# Editing a minibinder against EngB

The target is the probable GTP-binding protein EngB from Legionella pneumophila.

Target sequence: MPINLYSKAVFLKSAARVNQLPEDSGYEVAFAGRSNAGKSSALNCLTNNKNLARTSKTPGRTQLINLFSLDEQRRLVDLPGYGYAKVAMEVKLEWQKNLAHYLEARQCLRGLILLMDVRHPLKDLDQILVNWALHRELPVHILLTKADKLSRSEVKNAVLKVRQYYELAEHLVSVQAFSSVKKDGVEELISLLDRWYEWN

Starting binder sequence: MYDIESLAFIMLIAIDAMEGYDNGEEMKKRGKQLKENADKVSDEEKERLKSLFEKLFNSEDTLKEFFEVFEEVEEIVKKYE

All structures and outcomes here come from computation, not from measurement.

## 1. Mutant S6R/M18I/L63I

In the starting binder, our first reference, Ser6 grazes the target's Glu104, His135 and Arg136. Met18 meets target Met89, and Leu63 meets Met89, Glu90 and Leu93. With these edits, predicted affinity falls sharply, and the reference stands.

Arg6 forms a salt bridge to Glu104 but sits near the positive Arg136, which may repel it. Ile18 gains Leu93 while Ile63 loses it. No single edit can be blamed.

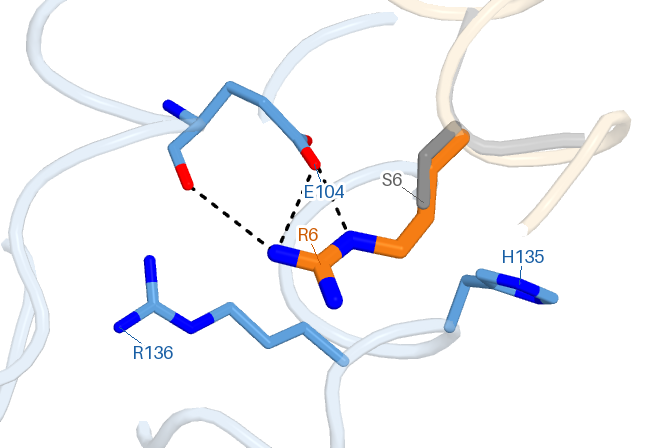
S6R beside target Glu104, His135 and Arg136, with the old side chain gray, the new one orange and target residues blue. Throughout, dashed lines are the polar contacts of just the one model drawn; a bond that most other predictions lack is treated as absent in the text.

## 2. Mutant D16M/D43P/E65V

Binder Asp16, in helix 1, hydrogen-bonds to target Gln96 and touches Leu125; Asp43 and Glu65 make no lasting target contact. After these edits, the binder is expected to show a large loss in affinity, so they are dropped.

Met16 lies against target Asp124, Leu125 and Ile128, and both it and binder Ile13 lose hold of Gln96. That could matter, as could a proline disturbing helix 3.

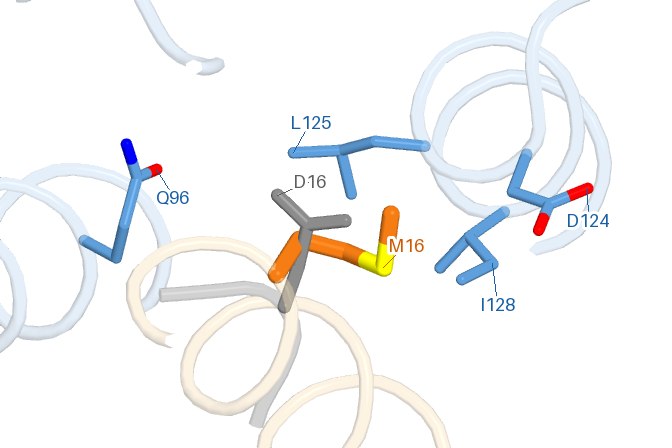
D16M with target Gln96, Asp124, Leu125 and Ile128.

## 3. Mutant E5K/F9Y

In helix 1, Glu5 touches target His135, and Phe9 rests against Asn131, Trp132 and His135. Following these edits, the complex shows slightly improved predicted binding, and this mutant becomes the reference.

Both new side chains keep the same partners, so the contacts do not explain the gain or assign it to either edit.

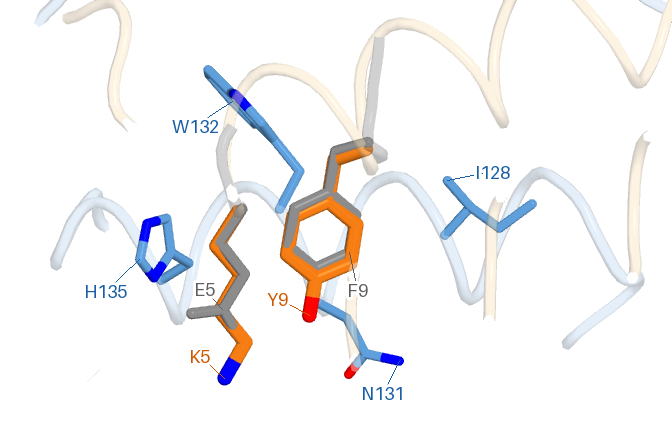
F9Y and E5K with target Ile128, Asn131, Trp132 and His135.

## 4. Mutant K5H/Y9H/Y21F

Binder Lys5 touches target His135, Tyr9 covers Asn131, Trp132 and His135, and the loop residue Tyr21 meets Met89. Relative to the reference, these edits seem to strongly disfavor modelled complex formation and are discarded.

His5 and Phe21 keep their partners, but His9 retains only Trp132. Its smaller, more polar ring probably covers this patch less well, although its effect is not isolated.

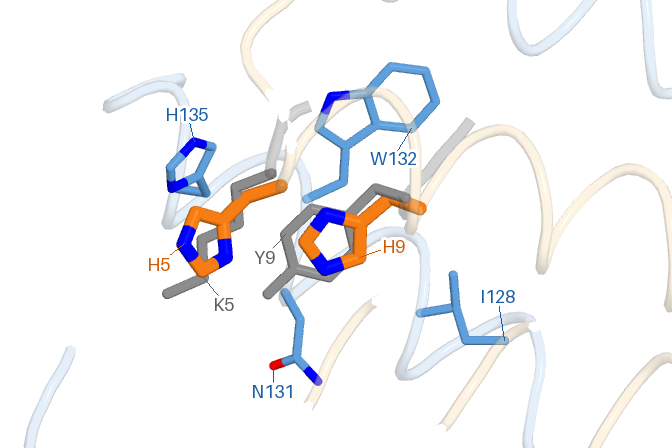
Y9H and K5H with target Ile128, Asn131, Trp132 and His135.

## 5. Mutant M18W

Met18, in binder helix 1, leans on target Met89. Bearing M18W, the binder is predicted to bind with about the same strength, so the reference stays.

Trp18 also reaches target Leu93. Elsewhere, hydrogen bonds are traded, and the one between binder Asp16 and target Gln96 disappears. The position appears to have room for bulk without rewarding it.

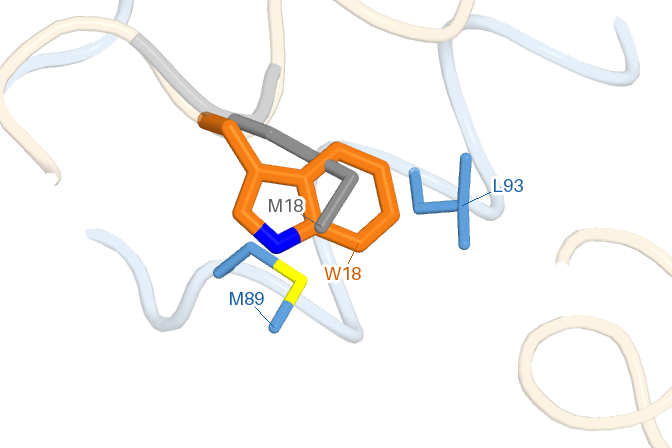
M18W with target Met89 and Leu93.

## 6. Mutant L12Y/E60D

Leu12, in helix 1, contacts target Ile128, while Glu60, in a binder loop, brushes target Arg17. By the model's reckoning, this mutant binds about as well as the reference, and it is not kept.

Tyr12 still meets Ile128, and Asp60 forms a salt bridge with Arg17. Binder Phe57 loses its backbone hydrogen bond to that arginine, so one polar contact may simply replace another.

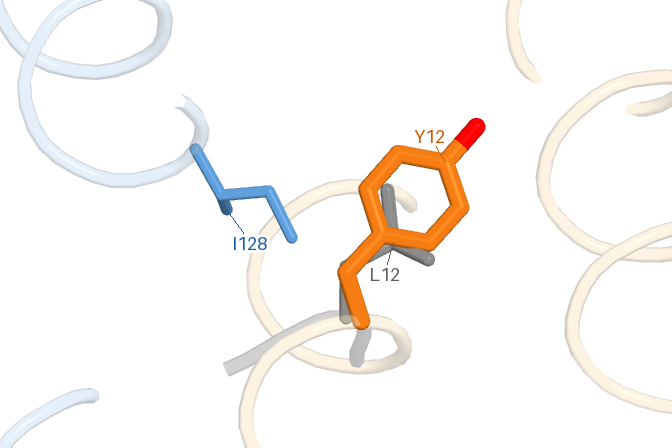
L12Y with target Ile128.

## 7. Mutant A14V

Ala14, in helix 1, only skims target Leu93 and Gln96. With A14V, predicted affinity rises, and the mutant becomes the reference.

Val14 adds light contact with target Lys97 and Ala100. Nearby, binder Ala17 gains Gln96 and Met18 gains Leu93, which binder Phe66 loses. Binder Asn58 also picks up a backbone hydrogen bond with target Arg17. The larger nonpolar side chain plausibly fills spare space and adjusts how the helices settle together.

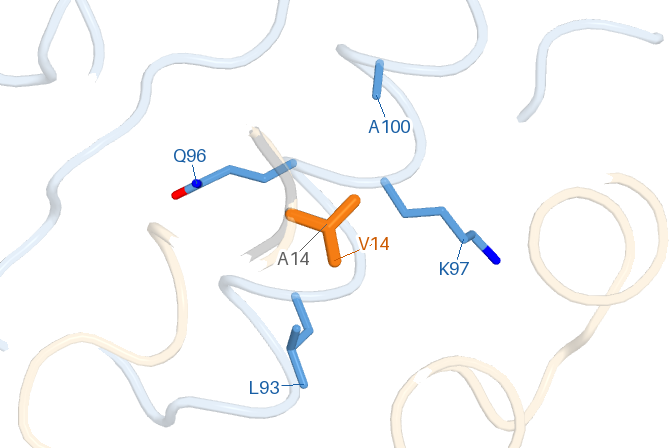
A14V with target Leu93, Gln96, Lys97 and Ala100.

## 8. Mutant Y2M/I15A/N58A

Binder Tyr2 touches and hydrogen-bonds to target Glu104, Ile15 has no stable target partner, and Asn58 makes a backbone hydrogen bond with target Arg17. After these edits, the binder is expected to show a slight gain in affinity, and all three join the reference.

Met2 stays against Glu104 without the hydrogen bond, and Ala58 preserves the backbone bond. Binder Ile13 and Val14 now press against target Gln96 and Lys97, respectively. This closer fit may help, but the edits cannot be credited separately.

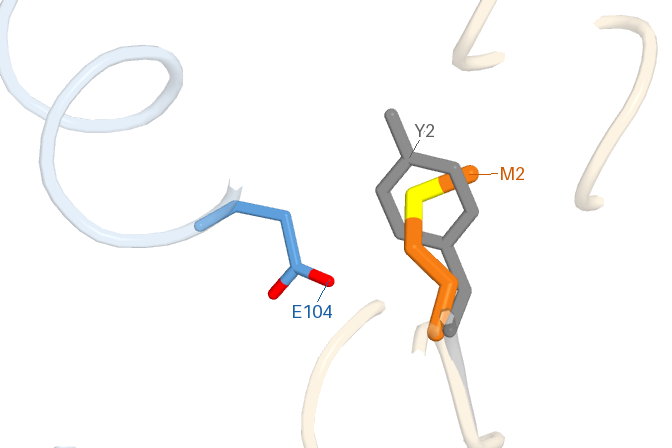
Y2M with target Glu104.

## 9. Mutant F57K

Phe57, in helix 3, lies against target Lys97, Ala100 and His101 and makes a backbone hydrogen bond with Arg17. Following F57K, the complex shows impaired predicted binding, so phenylalanine stays.

Lys57 keeps only His101, and binder Ser59 also loses its bond to Arg17. A flexible, charged chain probably cannot replace the ring's nonpolar surface, especially near the positive Lys97 and Arg17.

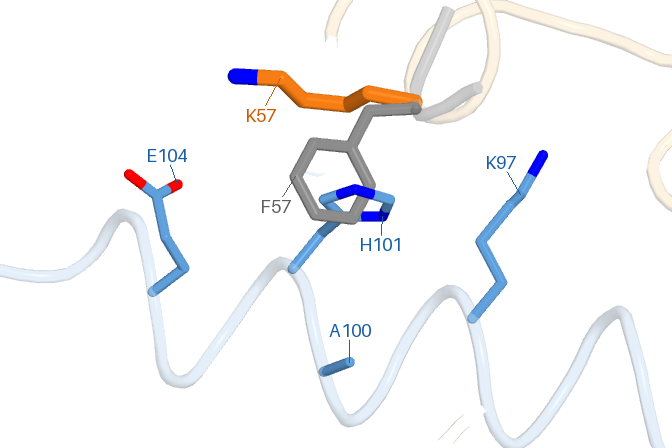
F57K with target Lys97, Ala100, His101 and Glu104.

## 10. Mutant A58D

Ala58, at the end of helix 3, has a backbone hydrogen bond with target Arg17. Relative to the reference, A58D seems to leave modelled complex formation essentially unaffected and is not adopted.

Asp58 keeps that bond without adding a salt bridge. Asparagine, alanine and aspartate all support it, suggesting that the side chain matters little here.

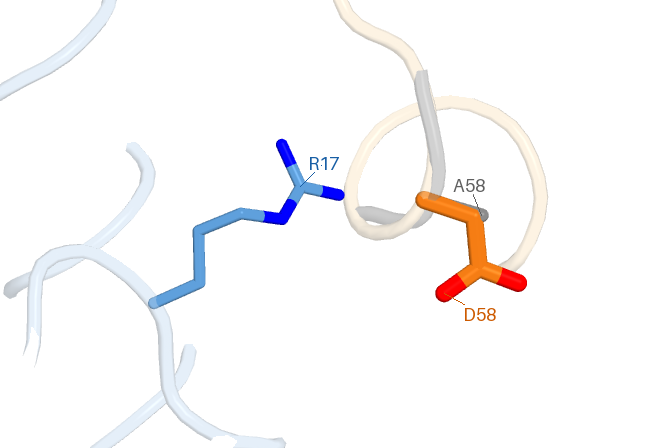
A58D with target Arg17.

## 11. Mutant N37I/E65V

Neither Asn37, in binder helix 2, nor Glu65, in helix 4, consistently reaches the target. Bearing these edits, the binder binds with roughly unchanged computed strength, and the reference is retained.

Both replacements remain off the interface, which likely explains the result. It also makes E65V a less likely cause of the loss in mutant 2.

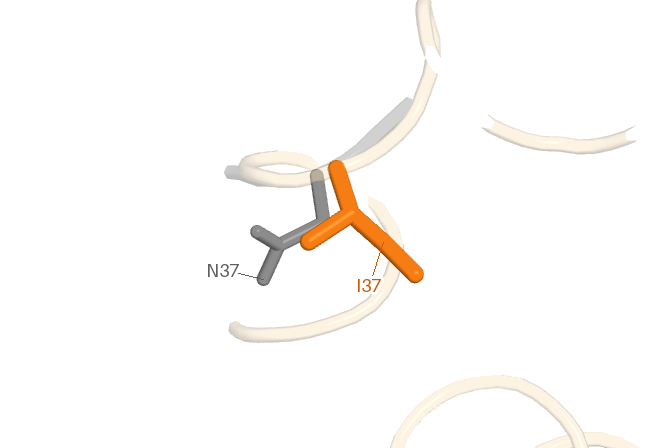
N37I, with no target residue near enough to be drawn.

## 12. Mutant I13W/M18F

Binder Ile13 nestles among target Gln96, Ala100, Leu125 and Leu129, with a backbone hydrogen bond to Gln96. Met18 touches target Met89 and Leu93. By the model's reckoning, this mutant is about as good a binder as the reference, which stays.

Trp13 additionally reaches target Tyr82, Leu99, Ile128 and Trp132, while Phe18 keeps the same partners. However, binder Leu12 loses Ile128, Val14 loses Lys97, and Asp16 loses its bond to Gln96. The large ring may gain contacts at its neighbors' expense.

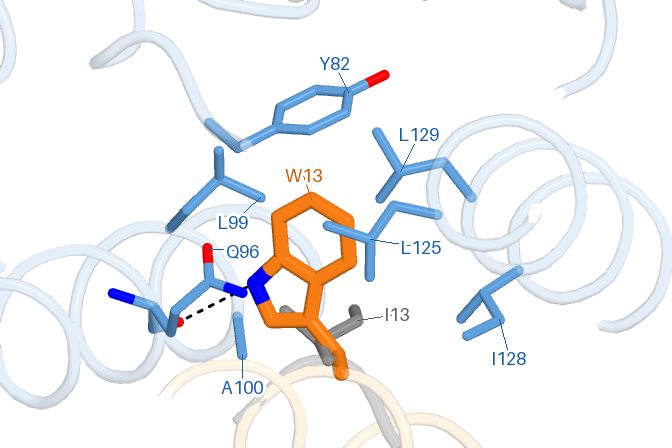
I13W with target Tyr82, Gln96, Leu99, Ala100, Leu125, Ile128 and Leu129.

## 13. Mutant A17Y/F57D

Binder Ala17 sits against target Lys92, Leu93 and Gln96, while Phe57 engages Arg17, Lys97, Ala100 and His101. With these edits, predicted affinity falls steeply, and neither is kept.

The binder can no longer be placed reliably, so its new contacts are unknown. Tyrosine may be too large for alanine's space, and aspartate removes a ring whose replacement was already costly in mutant 9.

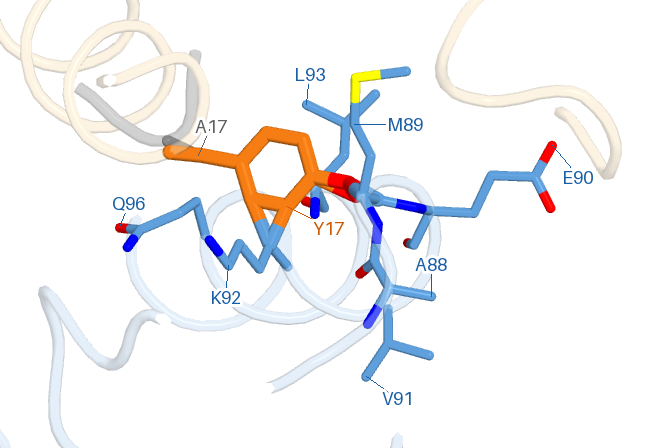
A17Y with target residues including Met89, Lys92, Leu93 and Gln96.

## 14. Mutant Y9T/I13T/D16Q

Along helix 1, Tyr9 covers target Asn131, Trp132 and His135; Ile13 meets Gln96, Ala100, Leu125 and Leu129; and Asp16 engages Gln96 and Leu125. After these edits, the binder is expected to show a large loss in affinity, leaving the reference in place.

Thr9 keeps only Trp132, Thr13 loses packing against Gln96 and Leu129, and Gln16 lacks the hydrogen bond to Gln96. Reduced nonpolar coverage is the likelier cause, since mutants 5 and 12 lose that bond without a net penalty.

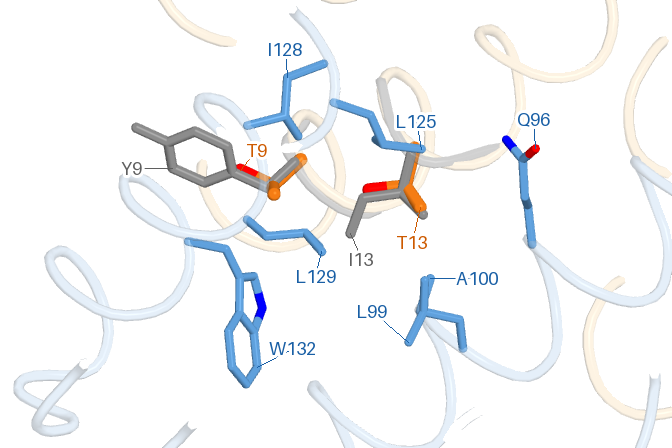
I13T and Y9T with target Gln96, Leu99, Ala100, Leu125, Ile128, Leu129 and Trp132.

## The final design and what the predictions favor

The best design is mutant 8, which carries Y2M/E5K/F9Y/A14V/I15A/N58A relative to the start. Its predicted binding is far better than the starting binder's, and its interface is modelled with confidence.

Final binder sequence: MMDIKSLAYIMLIVADAMEGYDNGEEMKKRGKQLKENADKVSDEEKERLKSLFEKLFASEDTLKEFFEVFEEVEEIVKKYE

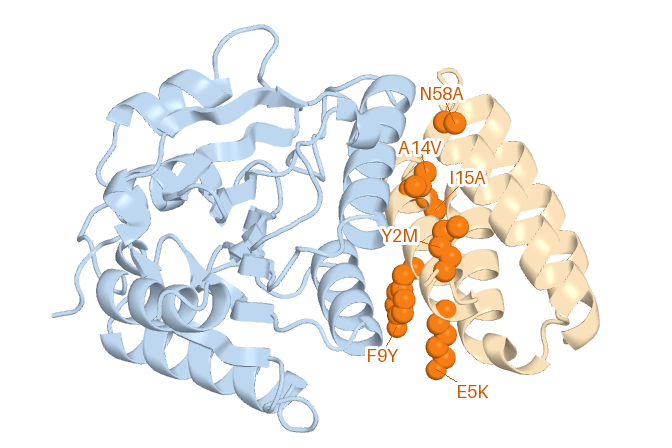
The final complex, with the target pale blue, the binder pale orange and side chains that differ from the start as orange spheres.

The predictions favor a mostly nonpolar face on binder helix 1, laid against the target's helical stretches from Met89 to Glu104 and Asp124 to Arg136. They prefer tyrosine or phenylalanine at binder position 9, beside target Trp132 and His135, and a substantial hydrophobic residue at 13. Valine in place of alanine at 14 is the only gain traced to a single edit. Alanine at 17 and aspartate at 16 are prudent to keep, although both are changed only in combinations.

Beyond helix 1, the predictions favor binder Phe57 against target Lys97, Ala100 and His101, with backbone bonds from positions 57 to 59 to target Arg17. Binder Thr62 and Leu63 complete the cover over target Leu93.

Extra bulk at binder positions 12, 13 or 18 and aspartate at 58 or 60 bring no predicted benefit in the mutants tried. The predictions argue against lysine at 57 and, less certainly because the edits come in groups, against aspartate there, smaller polar residues at 9 and 13, a large ring at 17, arginine at 6 and proline within helix 3.